# Designing an antibody Fv against a PepSY domain

This site poses a problem of mixed chemistry. Its strands expose tyrosines and small hydrophobic residues among lysines, arginine and glutamates, with aspartates in the adjoining loops, so a binder must cover nonpolar surface while accommodating charges of both signs. The target is a PepSY domain-containing protein from Pseudomonadota. All structures and effects here are predicted, and none rests on a measurement.

Target sequence: MKKITGIAITAWLLALSHALPVSASGDMCTVSMDQWQPRETLQAELEAKGWRIKKIESDDGCYEVYAITENGKRVEAYFNPKTFDLVKSKED

Starting Fv: VH: QVQLVQSGAEVKKPGSSVKVSCKASGGDANVPPISWVRQAPGQGLEWMGGINSFFGTTNYAQKFQGRVTITADESTSTAYMELSSLRSEDTAVYYCARYRRLKGALAFWGQGTLVTVSS VL: DIVMTQSPDSLAVSLGERATINCKSSQSLFSSDFNRNALAWYQQKPGQPPKLLIYWASKRASGVPDRFSGSGSGTDFTLTISSLQAEDVAVYYCQQSLQTPYTFGQGTKVEIK

Co-folded model of the target and the binder:
């Protein structure tokens, strides 16, 4: 089991093993809405990477982003709304 | 809570065209990815095609290629399906439904629009 | 096109008993992109649009009662209603979403015996 000490992330005294990400509910994102960062912040971060944002939707517990990446690819990308980690991406 | 509200029933003559509207409301302002599915009286469901309005891309079932045109108008949050060269076998209820790739499914459906084609 | 075949075409089940509907696809529905089977189940009551029940073969949509469950993989899938209620009288459709056109099964009508 790992230590959870130190910085930001915290806190569940996880008593858990995490070798593979397994979603117990089957949903991609499970963050409660009071933990979400503003979508404008996500948009700014992605635009700074060279993405051209067509739309960001907020449903099913994720930010769903429709965009053209810096490489010109059309993507539907799903981000954790608290951490902004990329959850899944599908080229359109 | 996305809602899809479709235009009213239509009666058409063979050889004409019909254009059914599907207005999205209750969610973000834009038109989400929409599929069109029809159901002839007493029959099953038939996927006709769809549009991803965010990219302006369309896909049509081969059976309808050349007769169906699916479009979207972001300014009115409305998707459209136009079917041309109508025949009596095109009599059906036409549904729009929101496609969600994260679910691989048609998550929300409009109320349906009956199109009757009769001579 | 991927052909979806349901069985049976109709089913009569006593209240409180189990109803089982099978769906078979002409090719595997496993999506490597999502690591899941691209199979959905819909319920359609008379005079109403279809309603999503199950997605990715086994995930219940929001608001769907626990008595509905989906299972299966590859080409063979099952919708189970563990204890049939009067309001479950409907036609049930499976659908693949692996590739366009997103084809449906022919439907299974469920009635009270």

Binder residues are labelled heavy or light and numbered sequentially along each chain. Each candidate is made from, and compared with, the current lead, the best design so far.

In the starting model, heavy F54 and F55 in CDR-H2 lie against the strands around target Y66. In CDR-H3, heavy R98, R100, R101 and K103 pair with target carboxylates, while light CDR-L1 reaches target M28 and K88.

## The margins of CDR-H1 and CDR-H2

Heavy V31I leaves predicted affinity about the same. Neither valine nor the larger isoleucine keeps in contact with the target from this CDR-H1 position, and the starting design remains the lead.

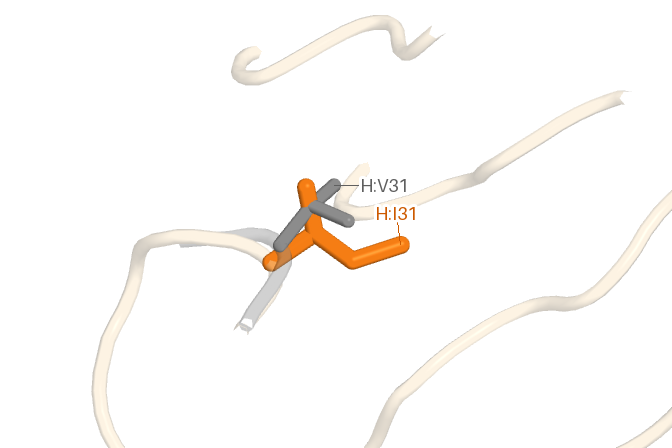
Heavy V31I is shown with no target residue near enough to draw; close-ups colour the old side chain gray, the new one orange and any target residues blue. The close-ups each come from a single predicted structure, whose polar contacts are dashed; the text goes by what most predictions agree on, which may be fewer bonds.

Heavy N52D, in CDR-H2, is predicted to boost binding and is carried forward. The asparagine grazes target Y66 and D92, and the aspartate grazes target Y66 and E76. Neighbouring heavy S53 now rests on target Y66, while light D33 loses its salt bridge to target K90. The benefit may be indirect, since the new carboxylate has no clear partner.

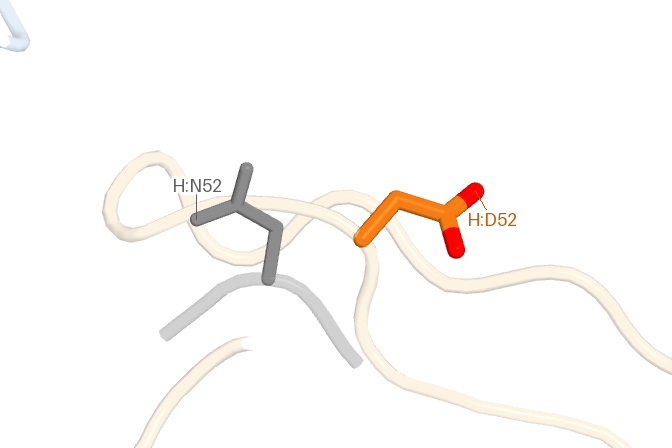
Heavy N52D is shown with no target residue in drawing range.

## The aromatic pair of CDR-H2

With heavy F54W, predicted binding is weaker. Tryptophan meets the same target residues as phenylalanine, K55, E57 and Y66, but the binder shifts and loses contacts, including a hydrogen bond from heavy T57 to target D92. In this setting the larger ring seems to disturb its neighbours without finding new partners.

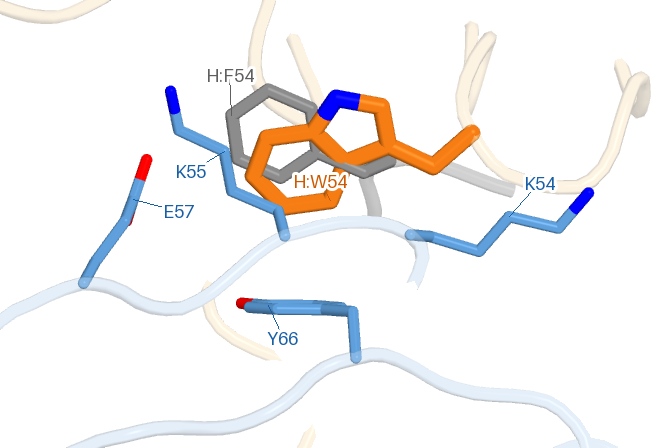
Heavy F54W is shown with target K54, K55, E57 and Y66.

Heavy F55R is predicted to diminish binding. The phenylalanine lies against target Y66, A67, R74 and D92. In a shifted pose, arginine forms salt bridges with target E76 and D92 but also approaches the positive charge of target K90. The ion pairs apparently do not repay the loss of a nonpolar ring.

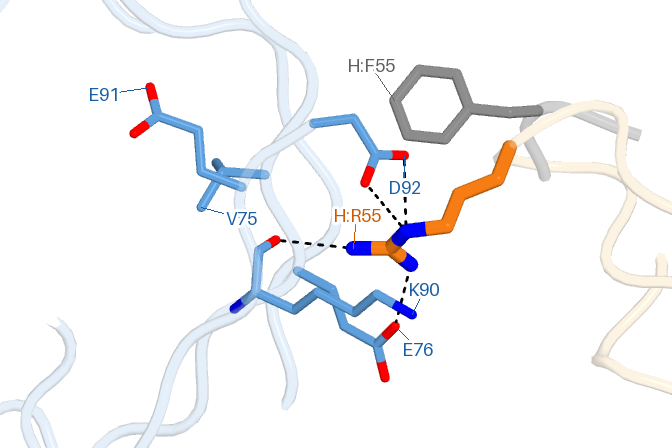
Heavy F55R appears with target V75, E76, K90, E91 and D92.

Predicted affinity is far lower with heavy F54R. The ring that covers target K55, E57 and Y66 is gone, and the binder can no longer be placed reliably. This suggests a need for an aromatic side chain, though there are no trustworthy new contacts to examine.

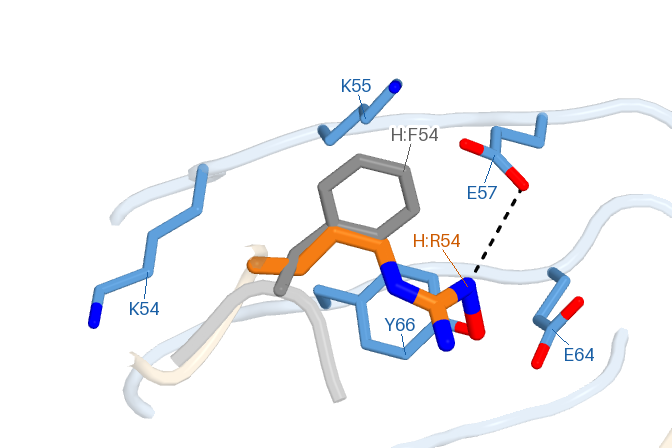
Heavy F54R is drawn with target K54, K55, E57, E64 and Y66.

## CDR-H3 and the acidic patch

Heavy R100E makes little difference to predicted binding, and the lead is retained. A salt bridge to target D59 gives way to two neighbouring negative charges, normally a penalty. The binder also shifts, bringing heavy F54 onto target R74, which may offset the cost.

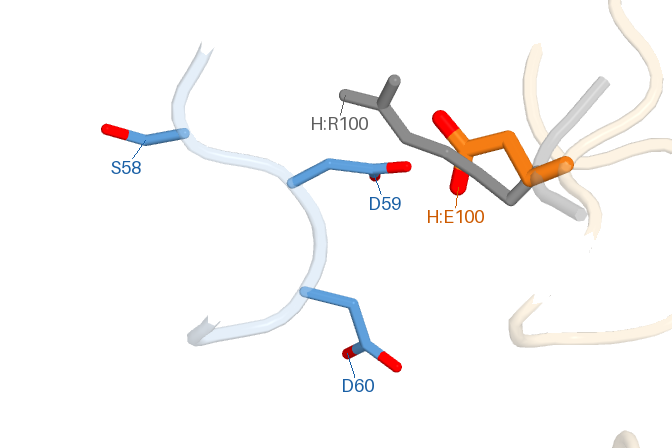
Heavy R100E is shown beside target S58, D59 and D60.

The candidate with heavy R98K is predicted to bind worse. Arginine forms a salt bridge with target E57, whereas the shorter lysine keeps the charge but hardly reaches it. Heavy N30 hydrogen-bonds to that glutamate instead, and heavy S53 leaves target Y66.

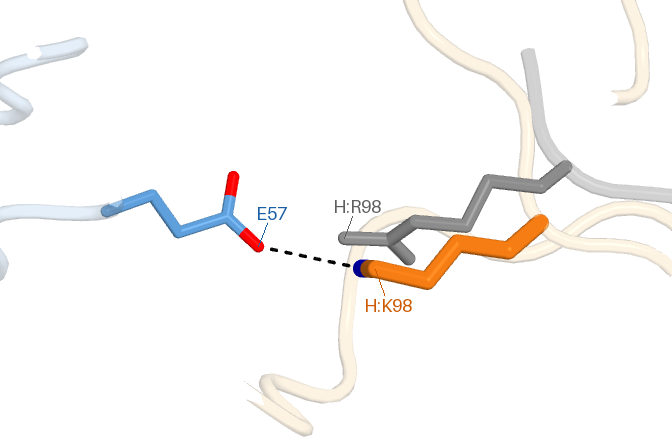
Heavy R98K appears with target E57.

Predicted affinity is essentially unchanged by heavy L102I, which is not kept. Leucine sits against target D60, C62 and Y78. Isoleucine, equal in size but branched nearer the backbone, holds target Y78 and reaches target K88 as the binder moves. Either shape appears to offer enough nonpolar surface.

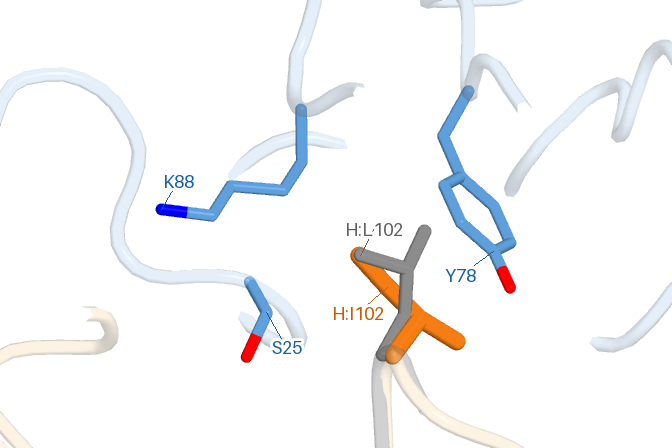
Heavy L102I is drawn with target S25, Y78 and K88.

Heavy R98W is predicted to bind about as well as the current lead, which stays. Tryptophan gives up the salt bridge to target E57 and finds no lasting partner, while the pose shifts. That bridge therefore seems dispensable, and its loss alone cannot explain the lysine result.

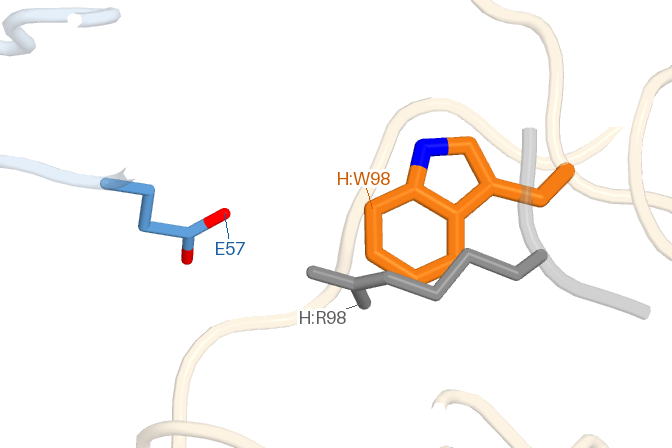
Heavy R98W is shown with target E57.

With heavy L102V, predicted binding is far weaker. No dependable pose emerges to compare with leucine's contacts at target D60, C62 and Y78. Isoleucine shares valine's branching and is tolerated, so the missing carbon is the likelier cause.

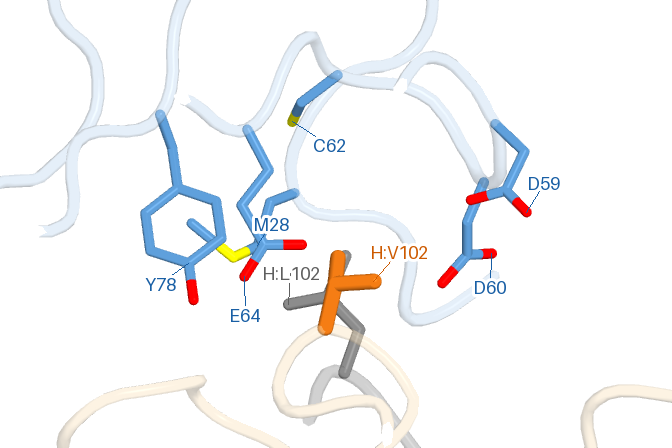
Heavy L102V appears with target M28, D59, D60, C62, E64 and Y78.

## CDR-H1 and CDR-H2 along the strands

Heavy V31I, now made alongside heavy D52, is predicted to boost binding and joins the lead. Neither side chain steadily touches the target, but the binder settles differently. Heavy D28 moves from target R39 to K55, and heavy F54 moves from target K55 to R74. Similar shifts accompany neutral edits, so these contacts do not fully explain the gain. Because the same edit is neutral in the starting design, its value appears to depend on heavy N52D.

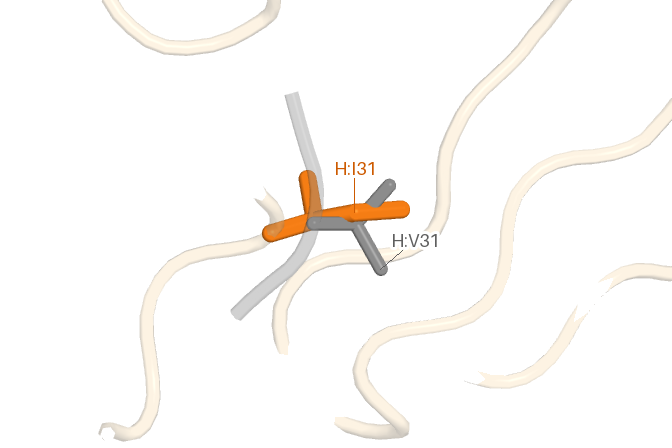
Heavy V31I is shown without target residues, as none lies close enough.

On this lead, heavy F54W gives a much lower predicted affinity. Phenylalanine now lies on target Y66, R74 and V75, whereas tryptophan sits at target K55, E57 and Y66, hydrogen-bonding to the glutamate. Heavy F55 leaves target E76 and K90. Displacing both rings probably costs more than the hydrogen bond returns.

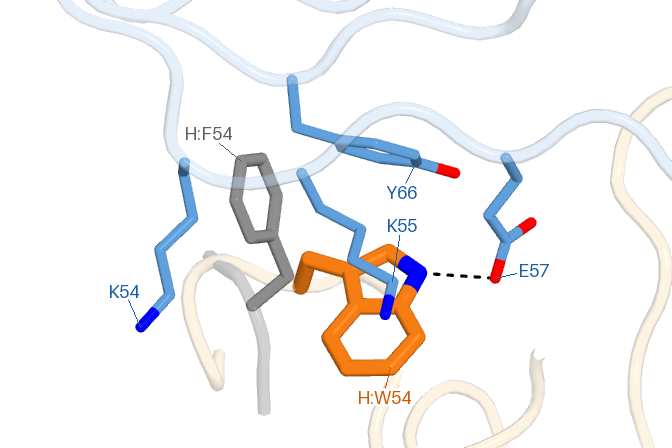
Heavy F54W is drawn with target K54, K55, E57 and Y66.

Heavy N30T has no appreciable effect on predicted binding and is not carried forward. Asparagine only brushes target K55 and Y66, while threonine gains a backbone hydrogen bond to the lysine and leans on the tyrosine. Heavy D28 adds a salt bridge to target K55, but light R36 leaves target M28. Extra contacts in CDR-H1 evidently need not yield a net gain.

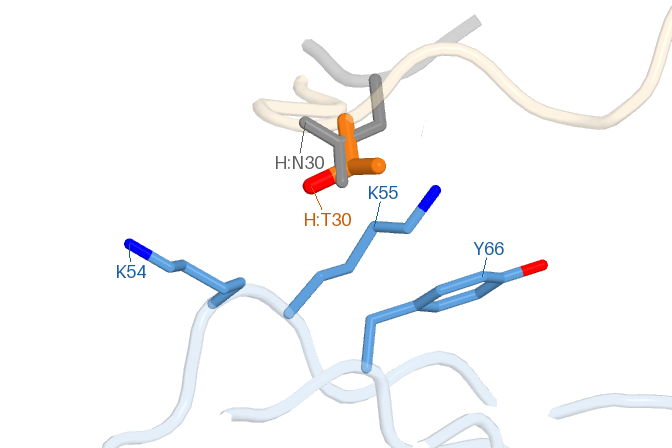
Heavy N30T appears with target K54, K55 and Y66.

Predicted binding is weaker with heavy F55Y. Phenylalanine spans target R74, V75, E76, K90, E91 and D92. Tyrosine adds hydrogen bonds to the backbone of target E76 and K90 but loses touch with target V75 and E91. As with arginine, a polar group seems a poor exchange here, perhaps because it must shed water to fit.

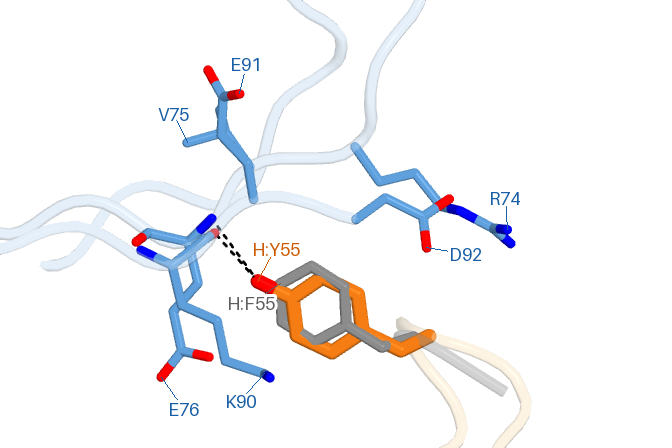
Heavy F55Y is shown among target R74, V75, E76, K90, E91 and D92.

## The heavy loops and the light chain

Heavy F54W + light K59V is predicted to diminish binding. The tryptophan again lies by target K55, E57 and Y66 rather than reaching target R74 and V75, and heavy F55 loses target V75, E76 and K90. In CDR-L2, a lysine that skims target S25 becomes a valine resting on target G26. The rearrangement resembles that of heavy F54W alone, although the penalty is milder.

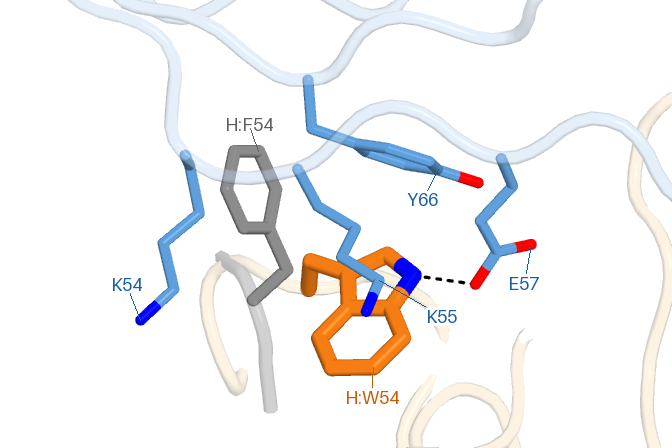
Heavy F54W appears with target K54, K55, E57 and Y66.

For heavy R100L, predicted affinity is lower. Arginine pairs with target D59 and D60 in the current lead, whereas leucine makes no stable contact, though heavy R98 gains a salt bridge to target E64. A nonpolar side chain may suit this acidic loop poorly. Lost charge is an incomplete explanation, since glutamate is tolerated here on an earlier lead.

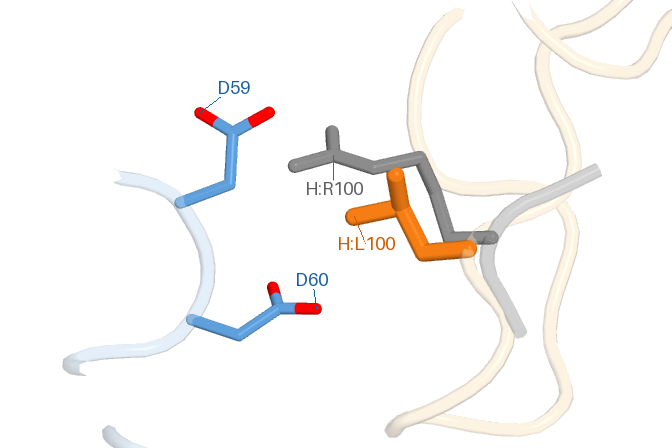
Heavy R100L is drawn beside target D59 and D60.

Heavy F54W + light Y102W is predicted to boost binding, and both edits enter the lead. This time tryptophan keeps phenylalanine's partners, target Y66, R74 and V75, and extends over target K54, A67 and I68. It also forms one hydrogen bond through its own backbone to target R74 and another to the backbone of target V75. The broad indole plausibly suits this patch of small nonpolar residues and long side-chain stems.

Light position 102, in CDR-L3, has no persistent target contact as either tyrosine or tryptophan. Yet heavy F54W alone is predicted to bind far worse on the same lead, so the light edit appears to help indirectly. The contacts do not show how, and light Y102W is not tested by itself.

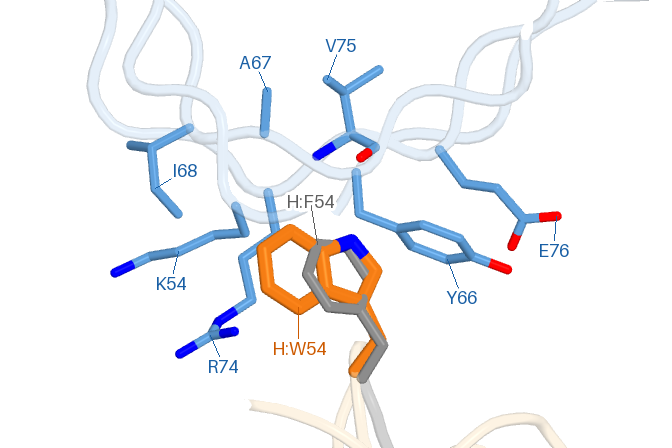
Heavy F54W is shown with target K54, Y66, A67, I68, R74, V75 and E76.

The candidate with heavy W54Y is predicted to bind worse, so tryptophan stays. Tyrosine gives up the broad patch and the hydrogen bonds at target R74 and V75, settling by target K55, E57 and Y66 with a hydrogen bond to the glutamate. Heavy F55 again slips off target V75, E76 and K90. The smaller ring seems unable to hold the same arrangement.

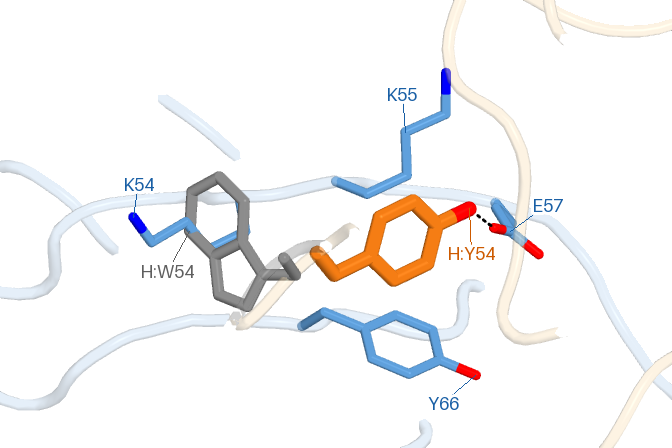
Heavy W54Y appears with target K54, K55, E57 and Y66.

## The interface as a whole

The best design carries heavy V31I + heavy N52D + heavy F54W + light Y102W. Its predicted affinity is far higher than that of the starting Fv, and its interface is modelled with moderate confidence.

Final Fv: VH: QVQLVQSGAEVKKPGSSVKVSCKASGGDANIPPISWVRQAPGQGLEWMGGIDSWFGTTNYAQKFQGRVTITADESTSTAYMELSSLRSEDTAVYYCARYRRLKGALAFWGQGTLVTVSS VL: DIVMTQSPDSLAVSLGERATINCKSSQSLFSSDFNRNALAWYQQKPGQPPKLLIYWASKRASGVPDRFSGSGSGTDFTLTISSLQAEDVAVYYCQQSLQTPWTFGQGTKVEIK

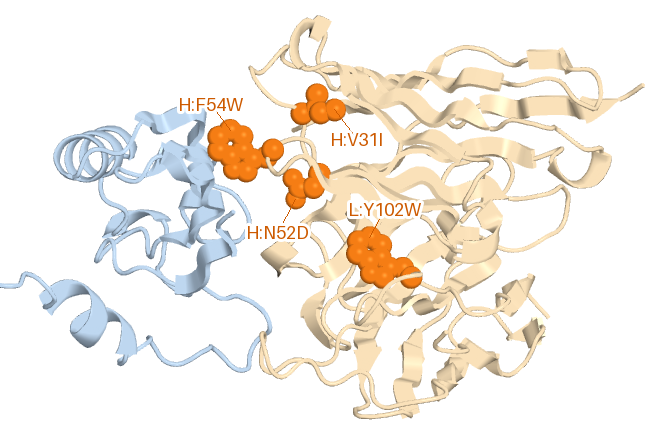
The final complex is shown with the target pale blue, the binder pale orange and the side chains that differ from the start as orange spheres.

The predictions favor two aromatic side chains across the target's strands. Heavy position 54 does best as tryptophan over target Y66, I68, R74 and V75, but only in the company of light W102; otherwise phenylalanine is preferred. Heavy position 55 favors phenylalanine beside target V75, E76 and K90. Heavy I31 and D52 help despite making little or no contact.

In CDR-H3, the predictions favor a leucine-sized nonpolar residue at heavy position 102, against target Y78. Arginines at heavy 98 and 100 face target E57, D59, D60 and E64, and no tested replacement improves on them, though each tolerates one very different residue. Heavy D28, R101 and K103 and light D33 supply further salt bridges, and light F34 covers target M28, but these positions are untested.

The predictions argue against arginine or tyrosine at heavy 54 and 55, lysine at heavy 98, leucine at heavy 100 and valine at heavy 102. They particularly disfavor gaining a hydrogen bond or salt bridge at the expense of aromatic packing in CDR-H2.